Engineer: The target is a DUF306 domain-containing protein from Paracoccaceae: MKRPLLACLILLAACQSDGPTLAQEWVLQAKGARPVTLDLREPGRAAGQAPCNRWFATVEGTLPAFRLSGIGATRMACPDLAAETAFLATLSRVTRAQVQEGMLVLEGPGGEMLQFLPKTP

The starting nanobody, numbered sequentially, is: QVQLVESGGGSVQAGGSLRLSCAASGSISSIKAMAWFRQAPGKGREGVAVIEVAIKYADAVKGRFTISQDNAKNTLYLQMNSLKPEDTAMYYCAASKDPSLINFAELQPKIDYWGQGTQVTVSS

Co-folded model of the target and the binder:
């Protein structure tokens, strides 16, 4: 190896490999007719299925700070549009994220939460 | 009409865990939100957690309780960890066709269906 300090940093990074990571697909725990999803596998990007439409955004922040900017969606009409509006509005207010017991929790300043389970166990 | 049947209550020592279940049946497609409320002896009924597209918890349980659901089974859950004696109460499953998620005081009169409750007792 080149330097011992780099080896020590590598060892510290390896200690982060236990348990579920942020960079995976997630399914929202919510009332609704079809699954609502959040895909975080691509660094700096978020995308998924909202109640009616596909959605996408840019991810900003370092955990626990977490923000979604540039939120967009396709424009199909469907019966669940009110739930979609609420979901996207909640996403736009999220300021914190944490992974807790295998669950991803996004939290806004008003105490509202979006709770996700891994799409693939 | 909608029927809600709770289960999973019982006695546990402080620091323990319980999982409550609420099986929903009947014309459940009209339900837009489900919730857990609780009532301790001599007190009013209070909100614990509510789920629609977003979730809210009462401050007293946040970080300890987790609401979740299995839509395939039409079942609502409340995972209760780090239980305290002050969590002792009758726990009620609730469902609303047209909820208000501003706060639990505004949600409670919007509840259309209540279960009969399941007792949780936490001893020190």
């Amino acid at each position: 190896m080149k330097r011992p300090l780099l080896a020590c940093l590598i060892l510290l990074a390896a200690c982060q490999s236990d348990g579920p990571t942020l960079a995976q697909e997630w399914v929202l725990q919510a009332k609704g007719a079809r699954p609502v999803t959040l895909d975080l596998r691509e660094p700096g990007r978020a995308a998924g299925q909202a109640p009616c439409n596909r959605w996408f955004a840019t991810v900003e922040g370092t955990l626990p700070a977490f923000r979604l900017s540039g939120i967009g969606a396709t424009r199909m009409a469907c019966p669940d549009l009110a739930a979609e509006t609420a979901f996207l509005a909640t996403l736009s207010r999220v300021t914190r994220a944490q992974v807790q017991e295998g669950m991803l929790v996004l939290e806004g300043p008003g105490g509202e939460m979006l709770q996700f389970l891994p799409k693939t166990p | 009409q909608v029927q809600l049947v709770e289960s999973g209550g019982g006695s546990v020592q402080a620091g323990g865990s319980l999982r409550l279940s609420c099986a929903a049946s009947g014309s459940i497609s009209s339900i837009k939100a489900m919730a857990w409320f609780r009532q301790a002896p001599g007190k009013g009924r209070e909100g614990v957690a509510v789920i629609e597209v977003a979730i809210k918890y009462a401050d007293a349980v946040k970080g300890r309780f987790t609401i979740s659901q299995d839509n395939a089974k039409n079942t609502l859950y409340l995972q209760m960890n780090s239980l305290k004696p002050e969590d002792t109460a009758m726990y009620y499953c609730a469902a609303s066709k047209d909820p208000s998620l501003i706060n639990f005081a505004e949600l409670q009169p919007k509840i259309d269906y209540w279960g009969q409750g399941t007792q949780v007792t936490v001893s020190s």

Analyst: All structures and binding effects here are computed, not measured, and may be mistaken.

Engineer: Could I to P at position 51, with V to L at 53, cost the binder some grip?

Analyst: Yes, the predicted grip loosens greatly. In the starting template, these CDR2 residues rest on the target, I51 against Q29 and A30, V53 against helical A86 and F87. The variant has no reliable pose. Proline may distort the backbone, but neither mutation is isolated.

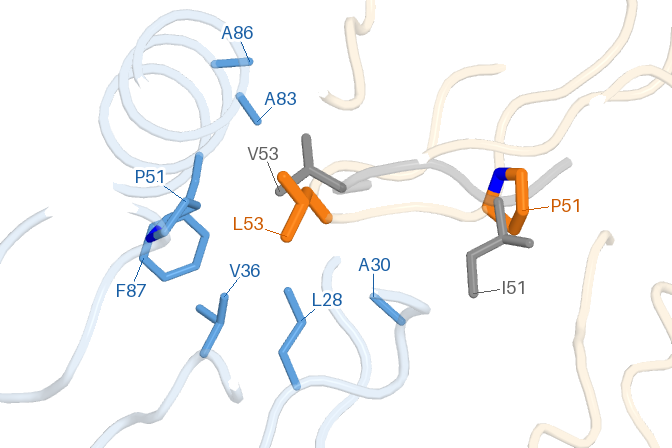
I to P at 51 and V to L at 53 (old side chains gray, new orange), with target residues including A30, A86 and F87 in blue. Here and below, any dashes link polar atoms that lie close in one sampled model; the description keeps to bonds found in a majority of the models.

Engineer: Is V to L at position 53, with A to T at 54, a gain or a loss?

Analyst: A predicted loss. Leucine meets the same target A86 and F87 as valine, while threonine presses on target T90 and L114, which alanine only brushes. Crowding by either is possible, though the contacts don't settle it.

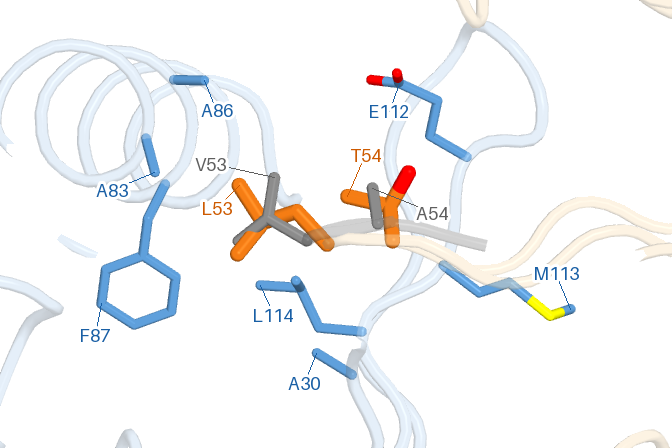
V to L at 53 and A to T at 54, near target A86, F87 and L114.

Engineer: How do E to D at position 52 and K to R at 56 alter the interaction?

Analyst: The modelled interaction is diminished. Aspartate keeps the backbone hydrogen bond with target K31, and arginine bonds to the backbone of target G110, which lysine hardly reaches. That leaves the decline unexplained.

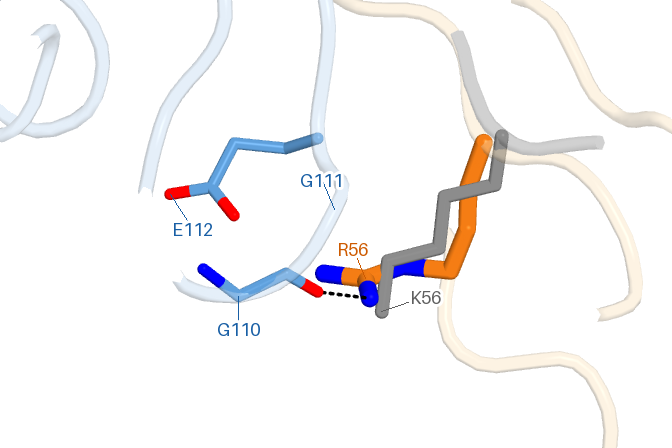
K to R at 56, near target G110, G111 and E112.

Engineer: Would E to M at position 52, with K to T at 56, be a gain or a loss?

Analyst: A large predicted loss. The backbone bond to target K31 survives, and position 56 stays marginal. Binder K32 gains a salt bridge to target D80, but the framework loses contacts with target M103, M113 and Q115, suggesting that the binder shifts.

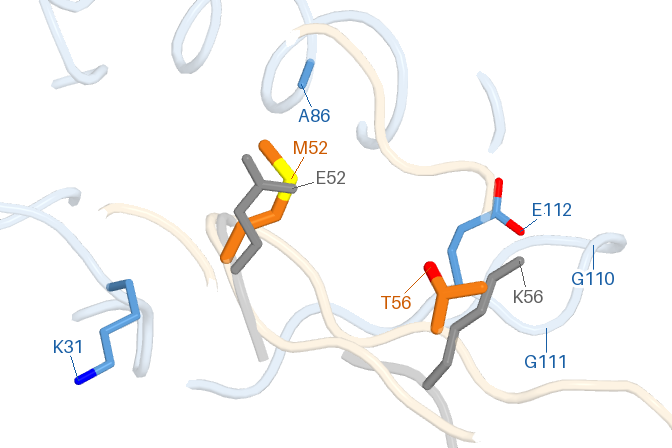
E to M at 52 and K to T at 56, near target K31, G111 and E112.

Engineer: Would I to V at position 51, with Y to E at 57, be worth keeping?

Analyst: No, predicted binding declines sharply. The shorter valine lets go of target Q29 and A30. Tyrosine lies against target M113 and hydrogen-bonds to Q115, whereas glutamate finds no lasting partner, perhaps because charge suits methionine poorly. The same framework contacts disappear.

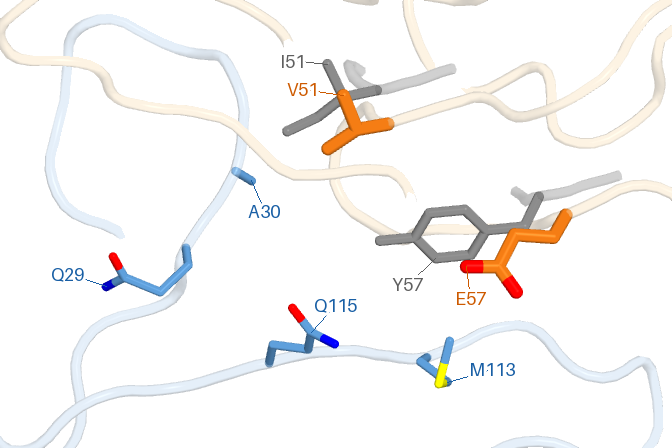
I to V at 51 and Y to E at 57, near target Q29, A30, M113 and Q115.

Engineer: Does I to V at position 51, with Y to L at 57, cost us anything?

Analyst: Yes, predicted binding drops. Valine only skims target Q29 and A30, and those framework contacts go again. Leucine cannot hydrogen-bond to target Q115 but keeps a hydrophobic contact with M113, which may explain why it fares less badly than glutamate.

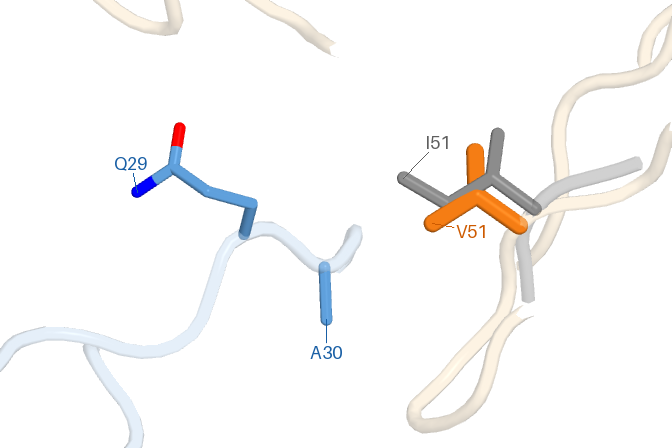
I to V at 51, near target Q29 and A30.

Engineer: Could K to P at position 32 weaken the grip?

Analyst: No, the predicted grip tightens, and this becomes the template. Either residue at this CDR1 position only grazes target K31. However, binder I51 moves its packing from target Q29 to K31, and framework Q69 gains a hydrogen bond to that lysine. Proline may help indirectly, by stiffening the loop or removing a repelling positive charge.

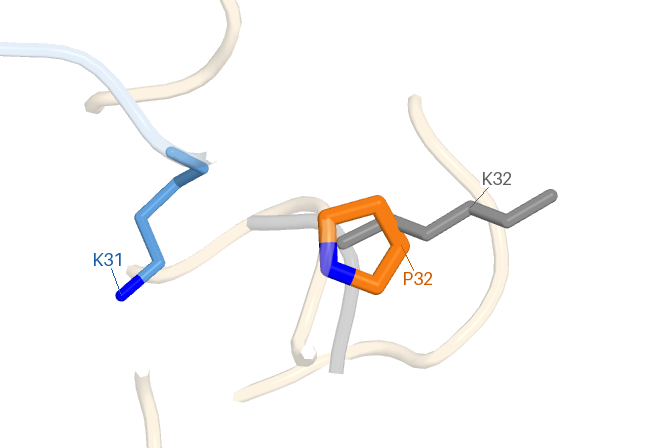
K to P at 32, near target K31.

Engineer: Is V to I at position 53, with I to V at 55, a gain or a loss?

Analyst: A predicted gain, so both join the template. Isoleucine adds target L28 to the contacts with A86 and F87. Valine keeps the backbone bond to target M113 and the contact with Q115, and now nestles against M113 too. Either could improve the hydrophobic fit.

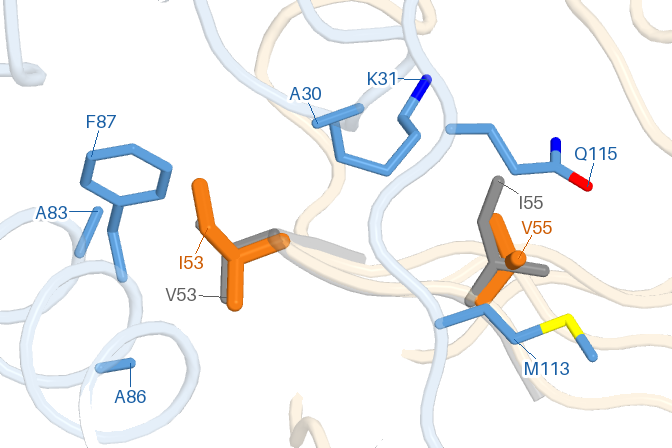
V to I at 53 and I to V at 55, near target A86, F87, M113 and Q115.

Engineer: How do V to I at position 55 and K to R at 56 change the interaction?

Analyst: The computed interaction weakens. Isoleucine gives up the packing against target M113. Arginine adds no contact, since lysine already bonds to target G110's backbone in this template. Valine seemingly fits better, though arginine may share the blame.

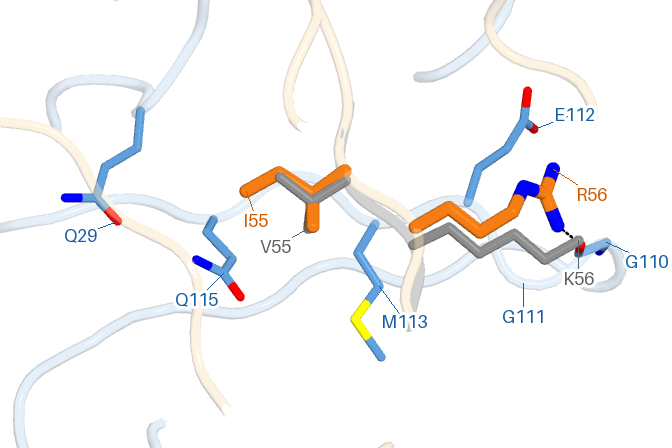
V to I at 55 and K to R at 56, near target G110, M113 and Q115.

Engineer: Would E to L at position 52, with V to Y at 55, be a gain or a loss?

Analyst: A heavy predicted loss. Both backbone bonds, to target K31 and M113, persist, but tyrosine lacks valine's packing against M113. Despite new contacts elsewhere, binder I51 leaves target A30, and binder Y57 loses its bond to target Q115.

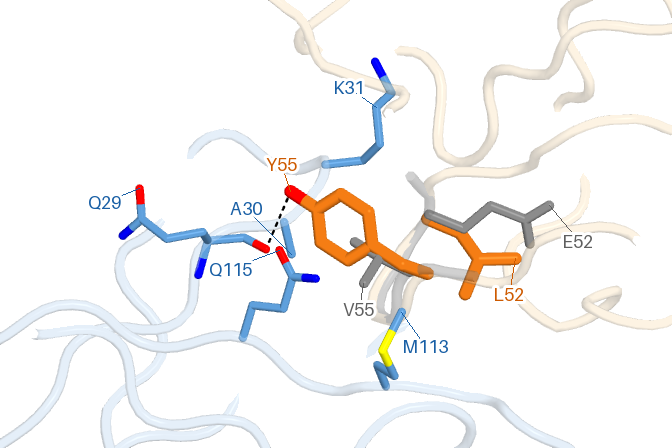
E to L at 52 and V to Y at 55, near target K31, M113 and Q115.

Engineer: Would V to Y at position 55 be worth keeping alone?

Analyst: No, predicted binding falls steeply, so tyrosine suffices for the damage. It retains valine's contacts, and only framework K62's packing against target M113 goes. That hardly explains so large a drop, but the ring may be too bulky beside this target strand.

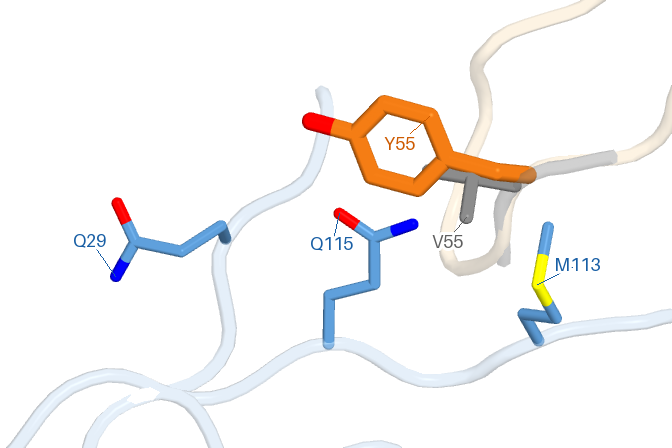
V to Y at 55, near target Q29, M113 and Q115.

Engineer: Does I to Q at position 51, with Y to F at 57, cost anything?

Analyst: Yes, modelled binding weakens. Polar glutamine loses isoleucine's packing against target A30 and K31. Phenylalanine stays on target M113 but, lacking the hydroxyl, cannot bond to Q115. Binder E52 and I67 also lose their backbone bonds to the target.

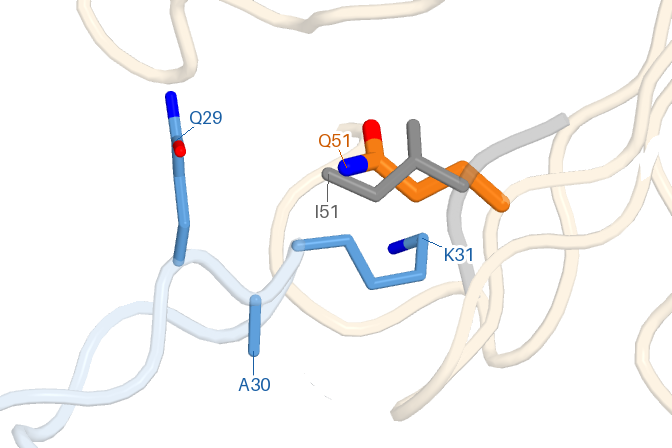
I to Q at 51, near target Q29, A30 and K31.

Engineer: Could I to S at position 28, with I to W at 53, loosen the grip?

Analyst: No, the predicted grip tightens, and both enter the template. In CDR1, serine drops isoleucine's backbone bond to target K31. Tryptophan leaves target L28 but adds A83, T90 and E112 to A86 and F87, while the framework picks up target M103 and Q29. The broad ring covering the helix plausibly drives the gain, though no variant isolates it.

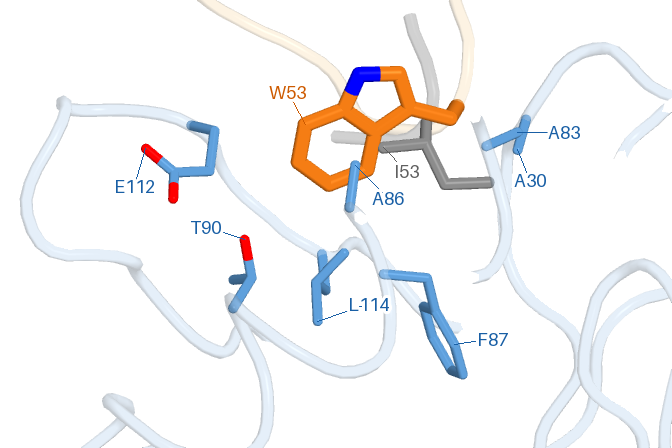
I to W at 53, near target A83, A86, F87, T90 and E112.

Engineer: What do V to N at position 55 and Y to H at 57 do for binding?

Analyst: They bring a severe predicted loss. Valine and tyrosine both lie against target M113 and Q115. More polar replacements may suit that patch poorly, but there is no trustworthy pose to inspect.

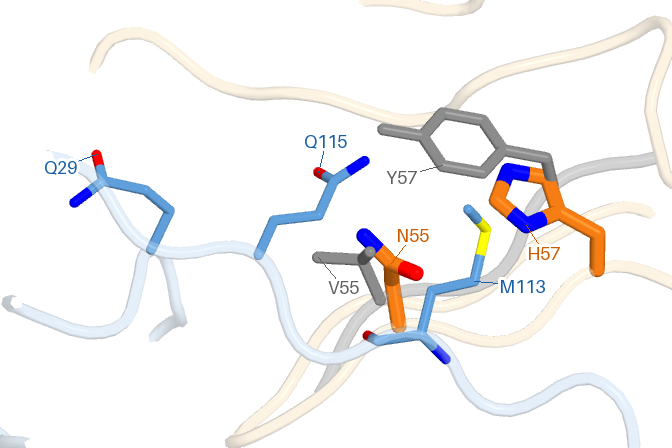
V to N at 55 and Y to H at 57, near target Q29, M113 and Q115.

Engineer: How do W to V at position 53 and V to I at 55 alter the interaction?

Analyst: The predicted interaction is diminished. With these starting residues restored, position 53 covers only target A86 and F87, and position 55 again stops packing against target M113. The framework contacts gained with target M103 and Q29 also vanish.

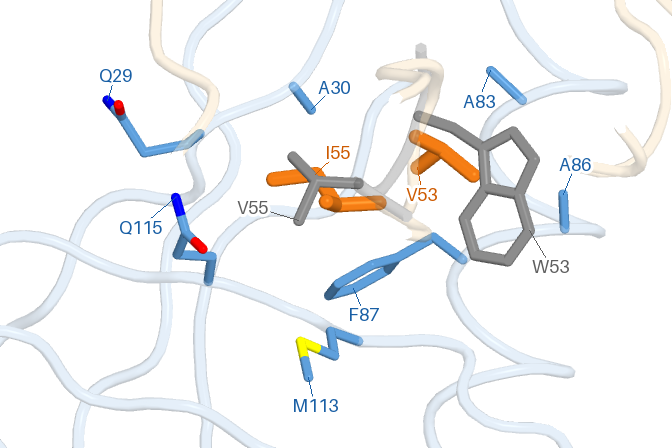
W to V at 53 and V to I at 55, near target A83, A86, F87 and M113.

Engineer: Would I to F at position 51, with I to H at 102, be a gain or a loss?

Analyst: A predicted loss. Phenylalanine adds target K31 to Q29 and A30, while histidine in CDR3 loses a faint contact with target E112. Binder W53 slips off target A83 and E112, and binder Y57 stops packing against target Q115, so the larger residue at 51 may displace its neighbours.

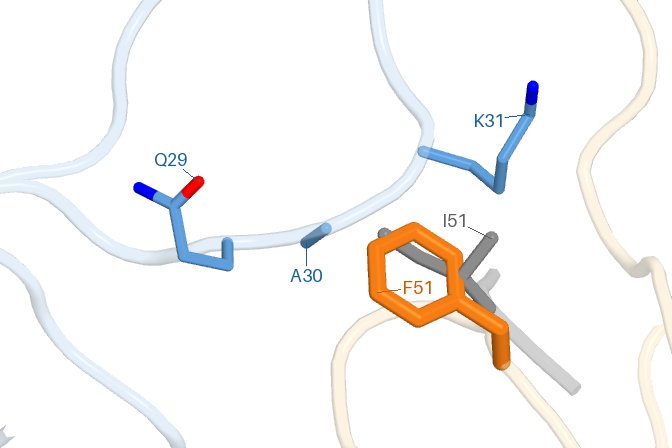
I to F at 51, near target Q29, A30 and K31.

Engineer: Which design is best overall?

Analyst: The template carrying S28, P32, W53 and V55, predicted to bind far better than the start, with a confidently modelled interface: QVQLVESGGGSVQAGGSLRLSCAASGSSSSIPAMAWFRQAPGKGREGVAVIEWAVKYADAVKGRFTISQDNAKNTLYLQMNSLKPEDTAMYYCAASKDPSLINFAELQPKIDYWGQGTQVTVSS

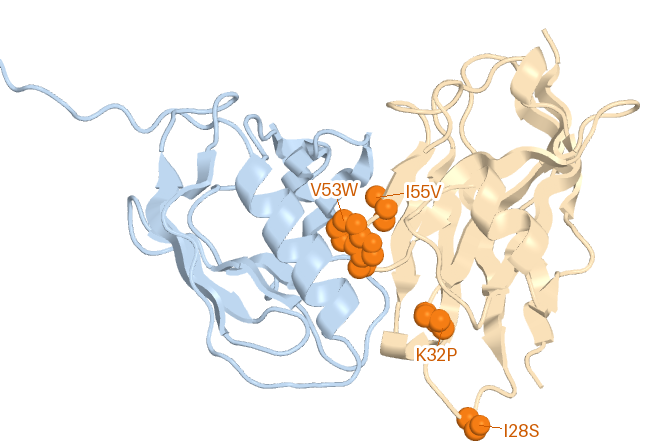
The final complex, with the target pale blue, the binder pale orange and side chains that differ from the start as orange spheres.

Engineer: What does this target want from a binder?

Analyst: The predictions favor an interface carried by CDR2, with backbone bonds from positions 52 and 55 to target K31 and M113. They favor isoleucine at 51 against target Q29 and A30, a broad aromatic at 53 across the helix, compact valine at 55, and tyrosine at 57 to cover target M113 and bond to Q115. Proline at 32 helps, and framework K62, T66, I67 and Q69 supply contacts worth preserving.

They disfavor tyrosine's bulk at 55 most clearly. On evidence from paired mutations only, they also disfavor asparagine there and the replacements tried for binder I51, E52, K56 and Y57.